User: The target is the enzyme 3-aminobutyryl-CoA ammonia lyase, or possibly one domain of it, and the binder is a nanobody.

Target: MKAVIRLRMSMHDAHYGGNLVDGARMLNLFGDVATELLIRHDGDEGLFRAYDSVEFLAPVYAGDYIEAVGEIVEVGNTSRKMKFEARKVIQSRPDINDSAAEVIDEPIVVCRASGTCVVPKDKQRNKR

Starting nanobody: QLQLVESGGGLVQAGGSLRLSCTASGSAIIMGWFRQGPGKEREFVASILVSVGYTYYVDSVKGRFTISRDNAKNTLYLQMNSLKSEDTAVYYCAAITPEGGRFKQHWGKGTRVTVSS

Computed backbone of the complex, before any changes:
């Protein structure tokens, strides 16, 4: 079971040093993906406990379209370990003109992460 | 409010070394270094996941740069060896903190590194 969020990076997402989007934006996207996974698995929004690894693999700029994908990879009594990947699928082309953009044939992985979420047993609902 | 103060920049000959420091006023989950060269966008250099000490580097600096942290002093370091002219940039400390169920990234003011031939 996978969860996916796709969105366009705005100028509001970019701070200091031009159009560069902060790495924290990717972590917040992964948090939202994780919440969907927990809702689908347990019927609860749960808690994002910690990131176990985070790799920033390529820059993200305003105007880029990002696809953030996540998956539960291990289920404990209350723990849910997850892996995440964010990919750039569309990029702006200001070198062509100020409104040019292109679809990227082979999406560029911009961030990978793994993390652990928790859902207390008394909040786990999907055992009907 | 997290404060980040960089130091250690300067002029150095190619092949030389510098050590950058960044003192943080509080705790972060990730700390790292970015740089912005002349006429370029700011780019990632290195980061450390504070809880476990895992480090990550952009390929162009692997084997030459080492990121490390002194937990007691809340100080992040970047040891830069075998410097090249391409490493000339303003180097920025960055940190990611939890904030109200989300994460926020903080930036320092930057310290200039110039590598001359």
């Amino acid at each position: 079971m996978k969860a996916v969020i796709r969105l366009r990076m705005s100028m509001h997402d970019a701070h200091y040093g031009g159009n560069l989007v902060d790495g924290a934006r990717m972590l917040n996207l992964f948090g939202d993906v994780a919440t969907e996974l927990l809702i689908r698995h347990d019927g609860d929004e749960g808690l994002f406990r910690a990131y176990d690894s985070v790799e920033f693999l390529a820059p993200v700029y305003a105007g880029d379209y990002i696809e953030a994908v996540g998956e539960i990879v291990e289920v404990g009594n209350t723990s849910r370990k997850m892996k995440f990947e964010a990919r750039k699928v569309i990029q702006s082309r200001p070198d062509i003109n100020d409104s040019a953009a292109e679809v990227i044939d082979e999406p560029i992985v911009v961030c990978r992460a793994s993390g652990t979420c928790v859902v207390p047993k008394d909040k786990q609902r999907n055992k009907r | 409010q997290l404060q980040l103060v960089e130091s250690g920049g300067g002029l150095v000959q190619a092949g030389g070394s510098l050590r950058l420091s960044c003192t943080a006023s509080g705790s972060a989950i990730i700390m790292g270094w970015f740089r912005q060269g002349p006429g370029k966008e700011r780019e990632f250099v290195a980061s450390i996941l504070v809880s476990v000490g895992y480090t990550y580097y952009v390929d162009s600096v692997k084997g030459r740069f080492t990121i490390s942290r002194d937990n007691a002093k809340n100080t992040l370091y970047l040891q830069m060896n075998s410097l090249k002219s391409e490493d000339t940039a303003v180097y920025y400390c960055a940190a990611i903190t939890p904030e109200g169920g989300r994460f926020k990234q903080h930036w320092g003011k930057g310290t200039r590194v110039t590598v001359s031939s």

What is the site like?

Reply: It spans a helical stretch from Gly23 to Asn28, strand residues from Phe48 to Phe56, and nearby loops that include Leu20 and Asp22. Numbering is sequential along each chain and follows no antibody scheme. All structures and outcomes here are computed, and none has been measured.

User: What does changing the nanobody's Gln105 to Met do?

Reply: It ranks worse than the parent sequence, meaning the best design so far. Gln105 rests against target Asp22 and hydrogen-bonds to the backbone of Gly23 and Ala24. Methionine is similar in length but lacks the amide, and the candidate has no reliable placement on the target.

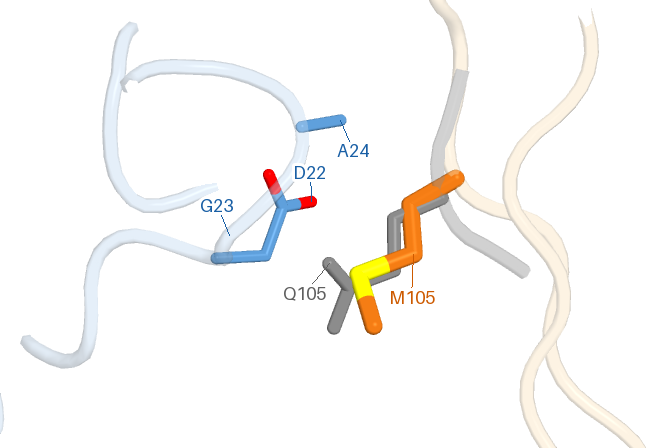
Gln105 to Met beside target Asp22, Gly23 and Ala24, with the old side chain gray, the new one orange and target residues blue. Each close-up shows one of several predicted models, with close polar atoms joined by dashes; the text follows the consensus of the predictions, so the two can differ.

User: And Gln105 to Leu?

Reply: This also ranks worse. Leucine's side chain cannot hydrogen-bond to the target backbone, a likely cost, though the complex is too uncertain to show its contacts.

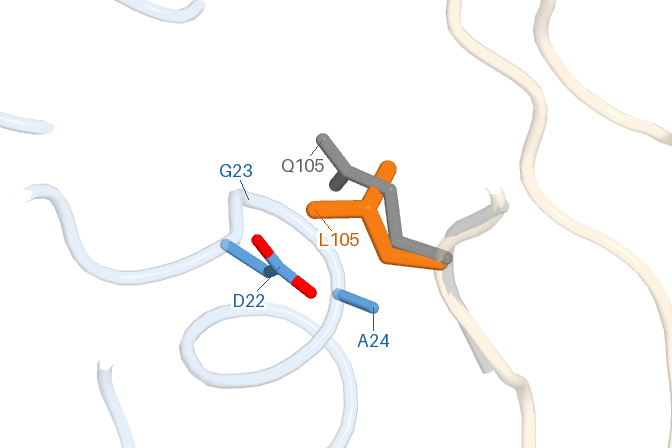
Gln105 to Leu, overlaid on the parent's pose near target Asp22, Gly23 and Ala24.

User: What about Tyr56 to Trp?

Reply: The candidate is predicted to bind more weakly. Tyr56 lies against target Val54 and Glu55. The larger indole may fit that strand poorly, but there is no dependable pose to confirm it.

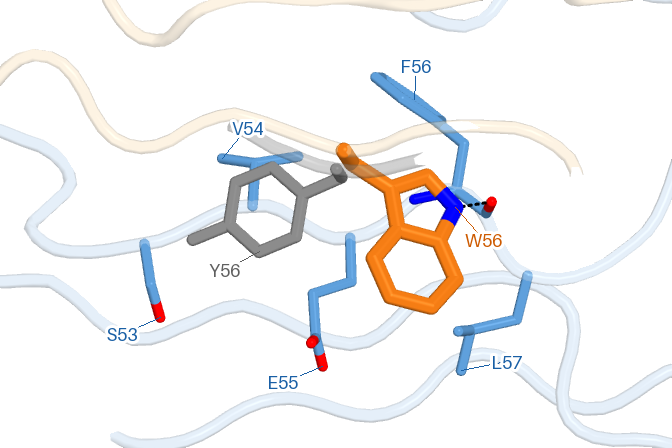
Tyr56 to Trp beside target Ser53 through Leu57.

User: How does Ile29 to Trp fare?

Reply: It ranks worse. Ile29 only grazes target Leu27, and with tryptophan the nanobody's placement is uncertain. So little contact does not explain the result.

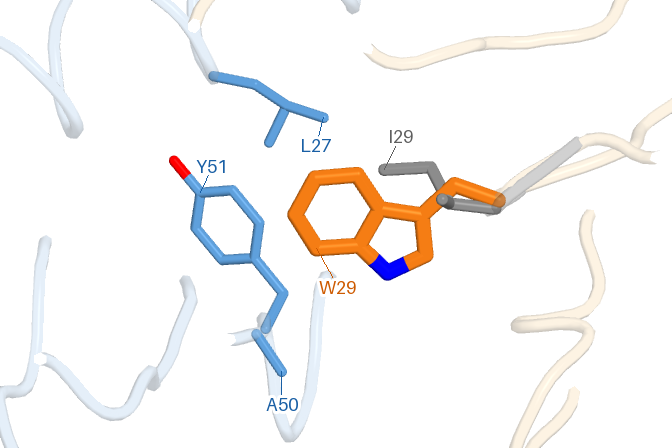
Ile29 to Trp, overlaid on the parent's pose near target Leu27, Ala50 and Tyr51.

User: And Lys104 to Leu?

Reply: Weaker binding is predicted. Lys104 just brushes target Ala24, yet exchanging its charge for a hydrophobic group leaves no trustworthy complex. The contacts offer no clear reason.

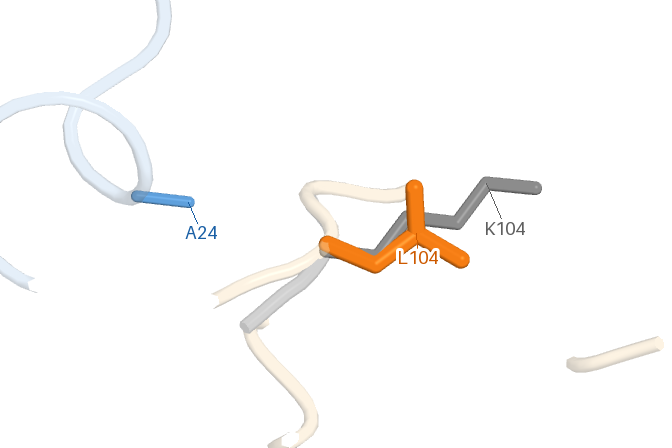
Lys104 to Leu, overlaid on the parent's pose near target Ala24.

User: What happens with Ser51 to Pro?

Reply: The candidate ranks worse. Ser51 hardly meets target Tyr51, and the variant cannot be placed reliably. Proline restricts the backbone and removes its NH, so it may disturb the nanobody's local shape.

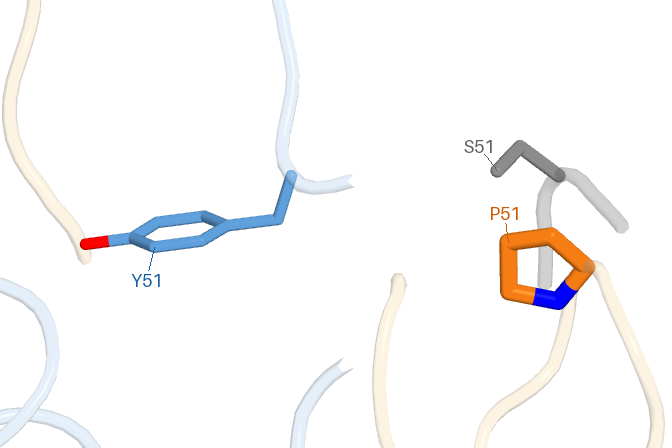
Ser51 to Pro beside target Tyr51.

User: What about Gln105 to Arg?

Reply: It is predicted to bind more weakly. Arginine could in principle pair with target Asp22, but no convincing arrangement emerges. It is probably too long to reproduce glutamine's hydrogen bonds to the target backbone.

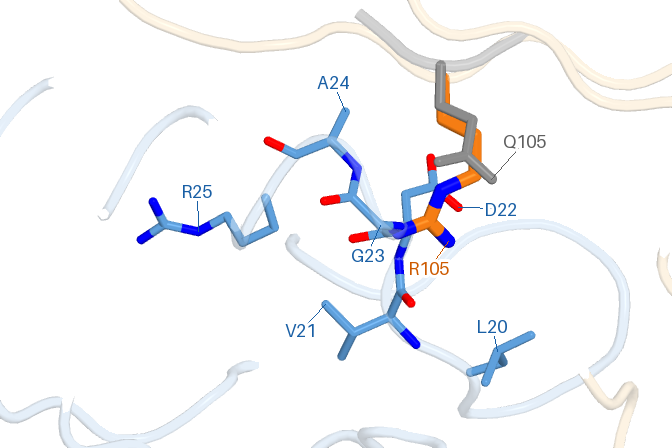
Gln105 to Arg, overlaid on the parent's pose near target Leu20 through Arg25.

User: And Phe103 to Asn?

Reply: This substitution ranks worse. Phe103 nestles against target Leu27, Asn28 and Tyr51, with a backbone hydrogen bond to Asn28. Small, polar asparagine presumably cannot cover that surface as the ring does, although its own contacts are unresolved.

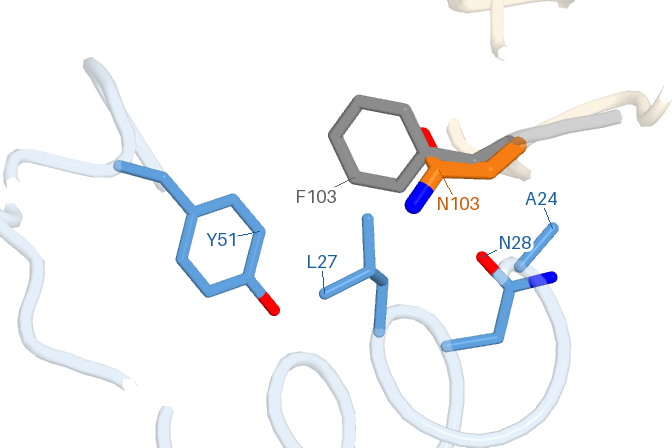
Phe103 to Asn, overlaid on the parent's pose near target Ala24, Leu27, Asn28 and Tyr51.

User: How about Leu49 to Asp?

Reply: Predicted binding is weaker, so the starting design remains the parent sequence. Leu49 sits against target Asp52 and Ser53. Aspartate offers less nonpolar surface and may repel Asp52, which could explain why the candidate has no settled pose.

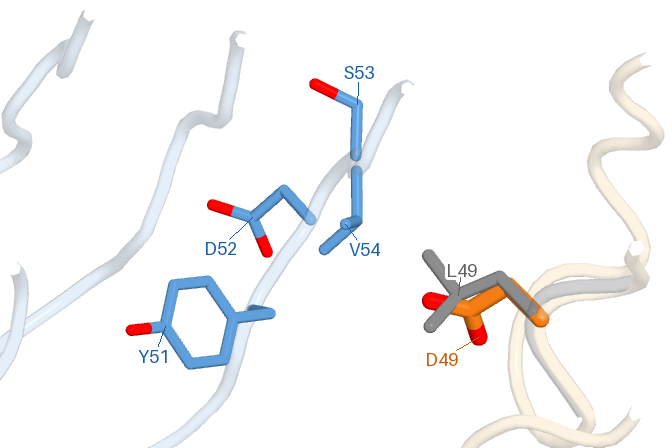
Leu49 to Asp, overlaid on the parent's pose near target Tyr51 through Val54.

User: What does Pro98 to Arg do?

Reply: It ranks better and becomes the parent sequence. Pro98 makes no consistent target contact, whereas Arg98 hydrogen-bonds to the backbone of target Phe48 and Arg49. Arginine's reach and hydrogen-bond donors suit backbone carbonyls, so it plausibly adds an anchor on this strand.

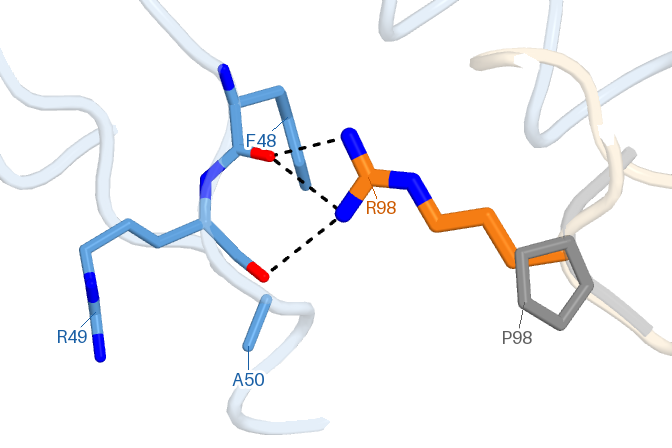
Pro98 to Arg beside target Phe48, Arg49 and Ala50.

User: With Arg98 in place, what about Ile29 to Leu?

Reply: That ranks worse. The faint contact with target Leu27 does not persist, while nanobody Ile30 loses target Phe56 and nanobody Phe34 loses target Leu20. The different branching may shift how the nanobody sits, though those losses need not be what lowers its rank.

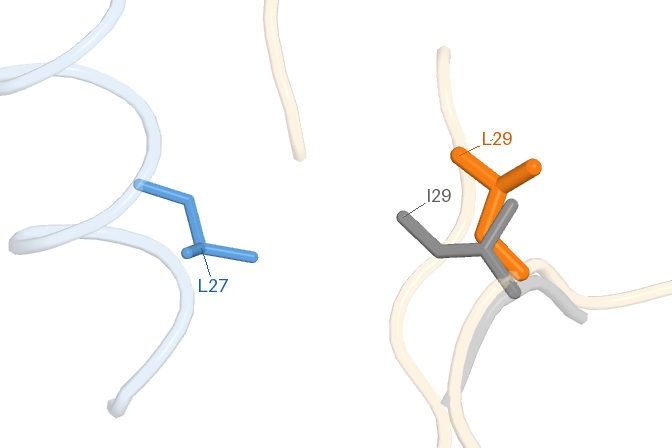
Ile29 to Leu beside target Leu27.

User: And Gln105 to Lys?

Reply: This candidate ranks far worse. Glutamine's contacts with target Asp22, Gly23 and Ala24 give way to an uncertain complex. With methionine, leucine and arginine also behind, the position appears to need the amide's geometry more than hydrophobicity or positive charge.

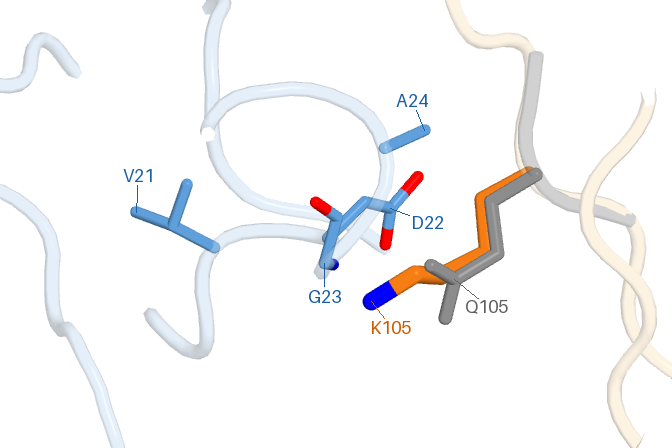
Gln105 to Lys, overlaid on the parent's pose near target Val21 through Ala24.

User: How does Arg98 to Tyr compare?

Reply: It is predicted to bind more weakly. The hydrogen bonds to target Phe48 and Arg49 disappear, and tyrosine finds no lasting partner. Nanobody Phe103 gains contact with target Ala24, apparently too little to compensate.

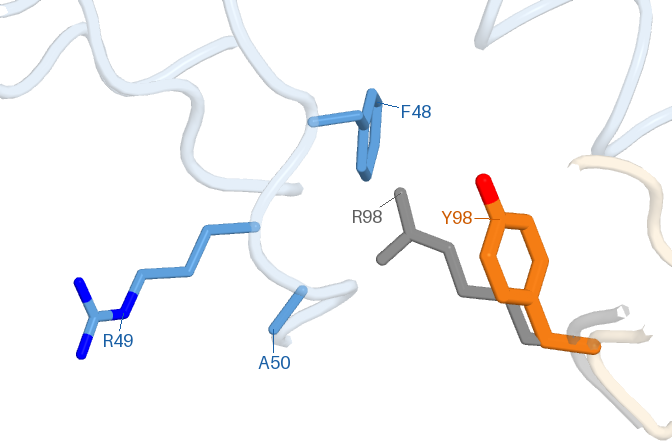
Arg98 to Tyr beside target Phe48, Arg49 and Ala50.

User: And Arg98 to Leu?

Reply: It ranks worse, so Arg98 stays. Leucine gives up the same bonds and forms no stable contact. Together with proline and tyrosine, this suggests that the benefit comes from reaching the target backbone with a donor.

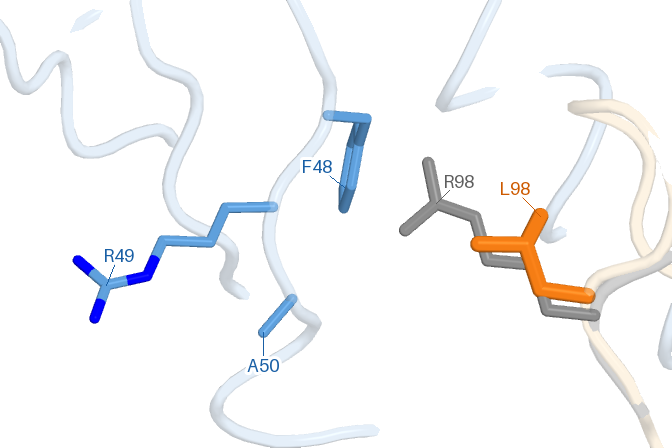
Arg98 to Leu beside target Phe48, Arg49 and Ala50.

User: What about Ile96 to Val?

Reply: Far weaker binding is predicted. Ile96 fits against a hydrophobic patch of target Ala24, Leu27 and Phe56. Valine is only one carbon smaller, yet gives no reliable pose, which suggests that this patch needs to be filled closely.

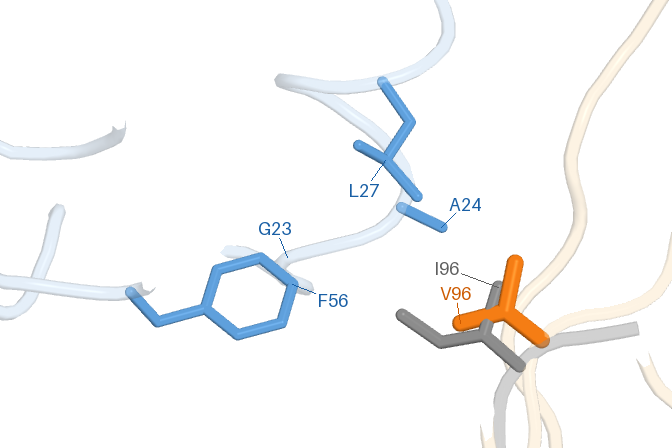
Ile96 to Val beside target Gly23, Ala24, Leu27 and Phe56.

User: What happens with Arg102 to Tyr?

Reply: The candidate ranks worse. Arg102 lies against target Asn28 and forms a salt bridge with Asp32, but is also near the target's positive Arg25. Tyrosine removes both the attraction and the repulsion, and only skims Asn28.

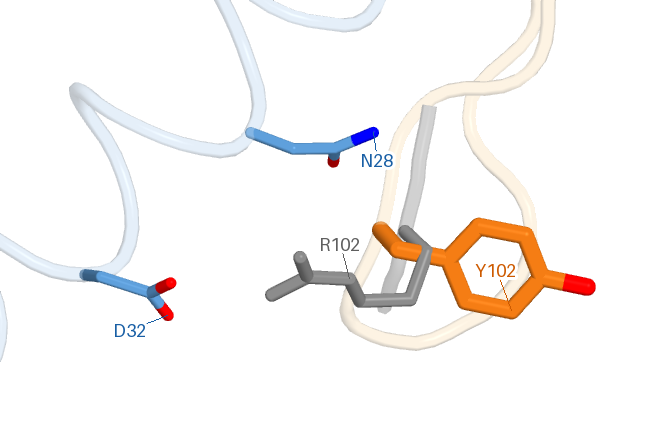
Arg102 to Tyr beside target Asn28 and Asp32.

User: And Arg102 to Thr?

Reply: This ranks better, and Thr102 joins Arg98 in the parent sequence. Like tyrosine, threonine loses the salt bridge, avoids repelling target Arg25 and scarcely meets Asn28, so charge relief alone cannot explain it. Its smaller size may let the nanobody settle differently: nanobody Tyr54 gains target Ser53, while nanobody Ile30 and Phe34 lose target Phe56 and Leu20, respectively.

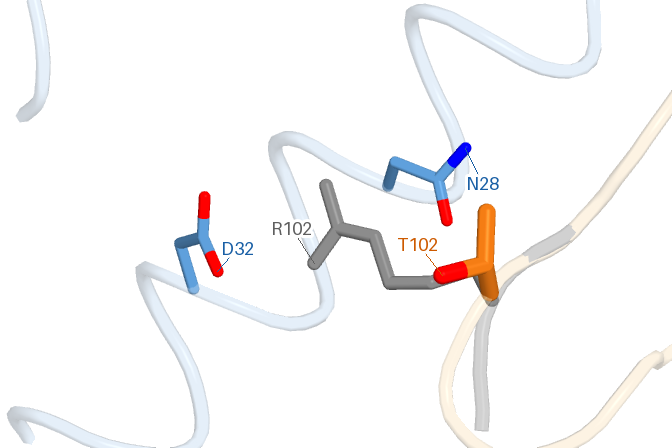
Arg102 to Thr beside target Asn28 and Asp32.

User: How about Tyr56 to His?

Reply: It is predicted to bind more tightly and is carried forward. In the current parent sequence, Tyr56 touches target Glu55 and Leu57. His56 lies against Glu55 and Phe56 and hydrogen-bonds to the Phe56 backbone. Its compact, polar ring may approach the strand in a way that tyrosine and tryptophan cannot. Elsewhere, nanobody Arg42 loses contact with target Tyr16.

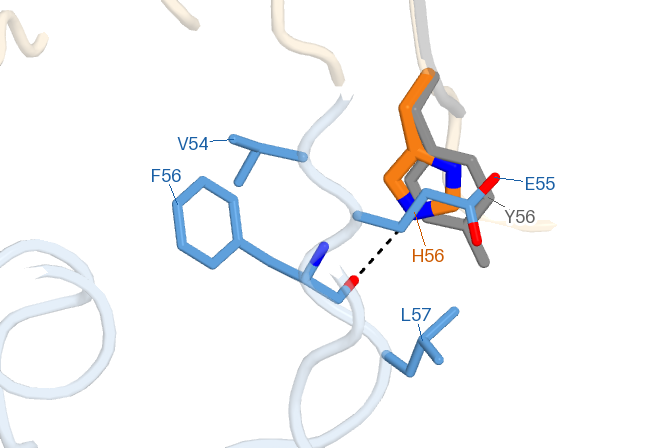
Tyr56 to His beside target Val54 through Leu57.

User: Which design ranks best overall?

Reply: The one combining Tyr56 to His, Pro98 to Arg and Arg102 to Thr. It ranks far better than the start, and its interface is predicted with confidence.

Final nanobody: QLQLVESGGGLVQAGGSLRLSCTASGSAIIMGWFRQGPGKEREFVASILVSVGYTHYVDSVKGRFTISRDNAKNTLYLQMNSLKSEDTAVYYCAAITREGGTFKQHWGKGTRVTVSS

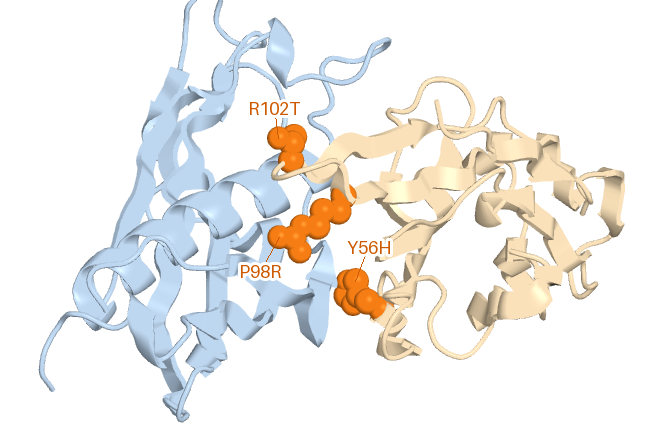
The whole final complex, with the target pale blue, the nanobody pale orange and side chains that differ from the start as orange spheres.

User: What does this target want from a binder?

Reply: The predictions favor a closely fitted hydrophobic center flanked by hydrogen bonds to the target backbone. In the center, nanobody Ile96 covers target Ala24 and Leu27, and the ring of Phe103 covers target Leu27, Asn28 and Tyr51. Nanobody Leu49 adds nonpolar contact along the strand.

The backbone bonds call for an amide at nanobody position 105, a long donor such as arginine at 98 and a compact polar ring at 56. At 102, small, neutral threonine is preferred to arginine or tyrosine. Nanobody Tyr54 and Trp107 also hydrogen-bond to target Glu55 and Asp22, respectively, though no substitution tests them.

The predictions disfavor shrinking Ile96 or Phe103, putting hydrophobic or positive side chains at 105, placing an acid at 49 and enlarging the ring at 56. Light contact is no guarantee that a position is free to change, since the substitutions at Ile29, Ser51 and Lys104 all rank worse.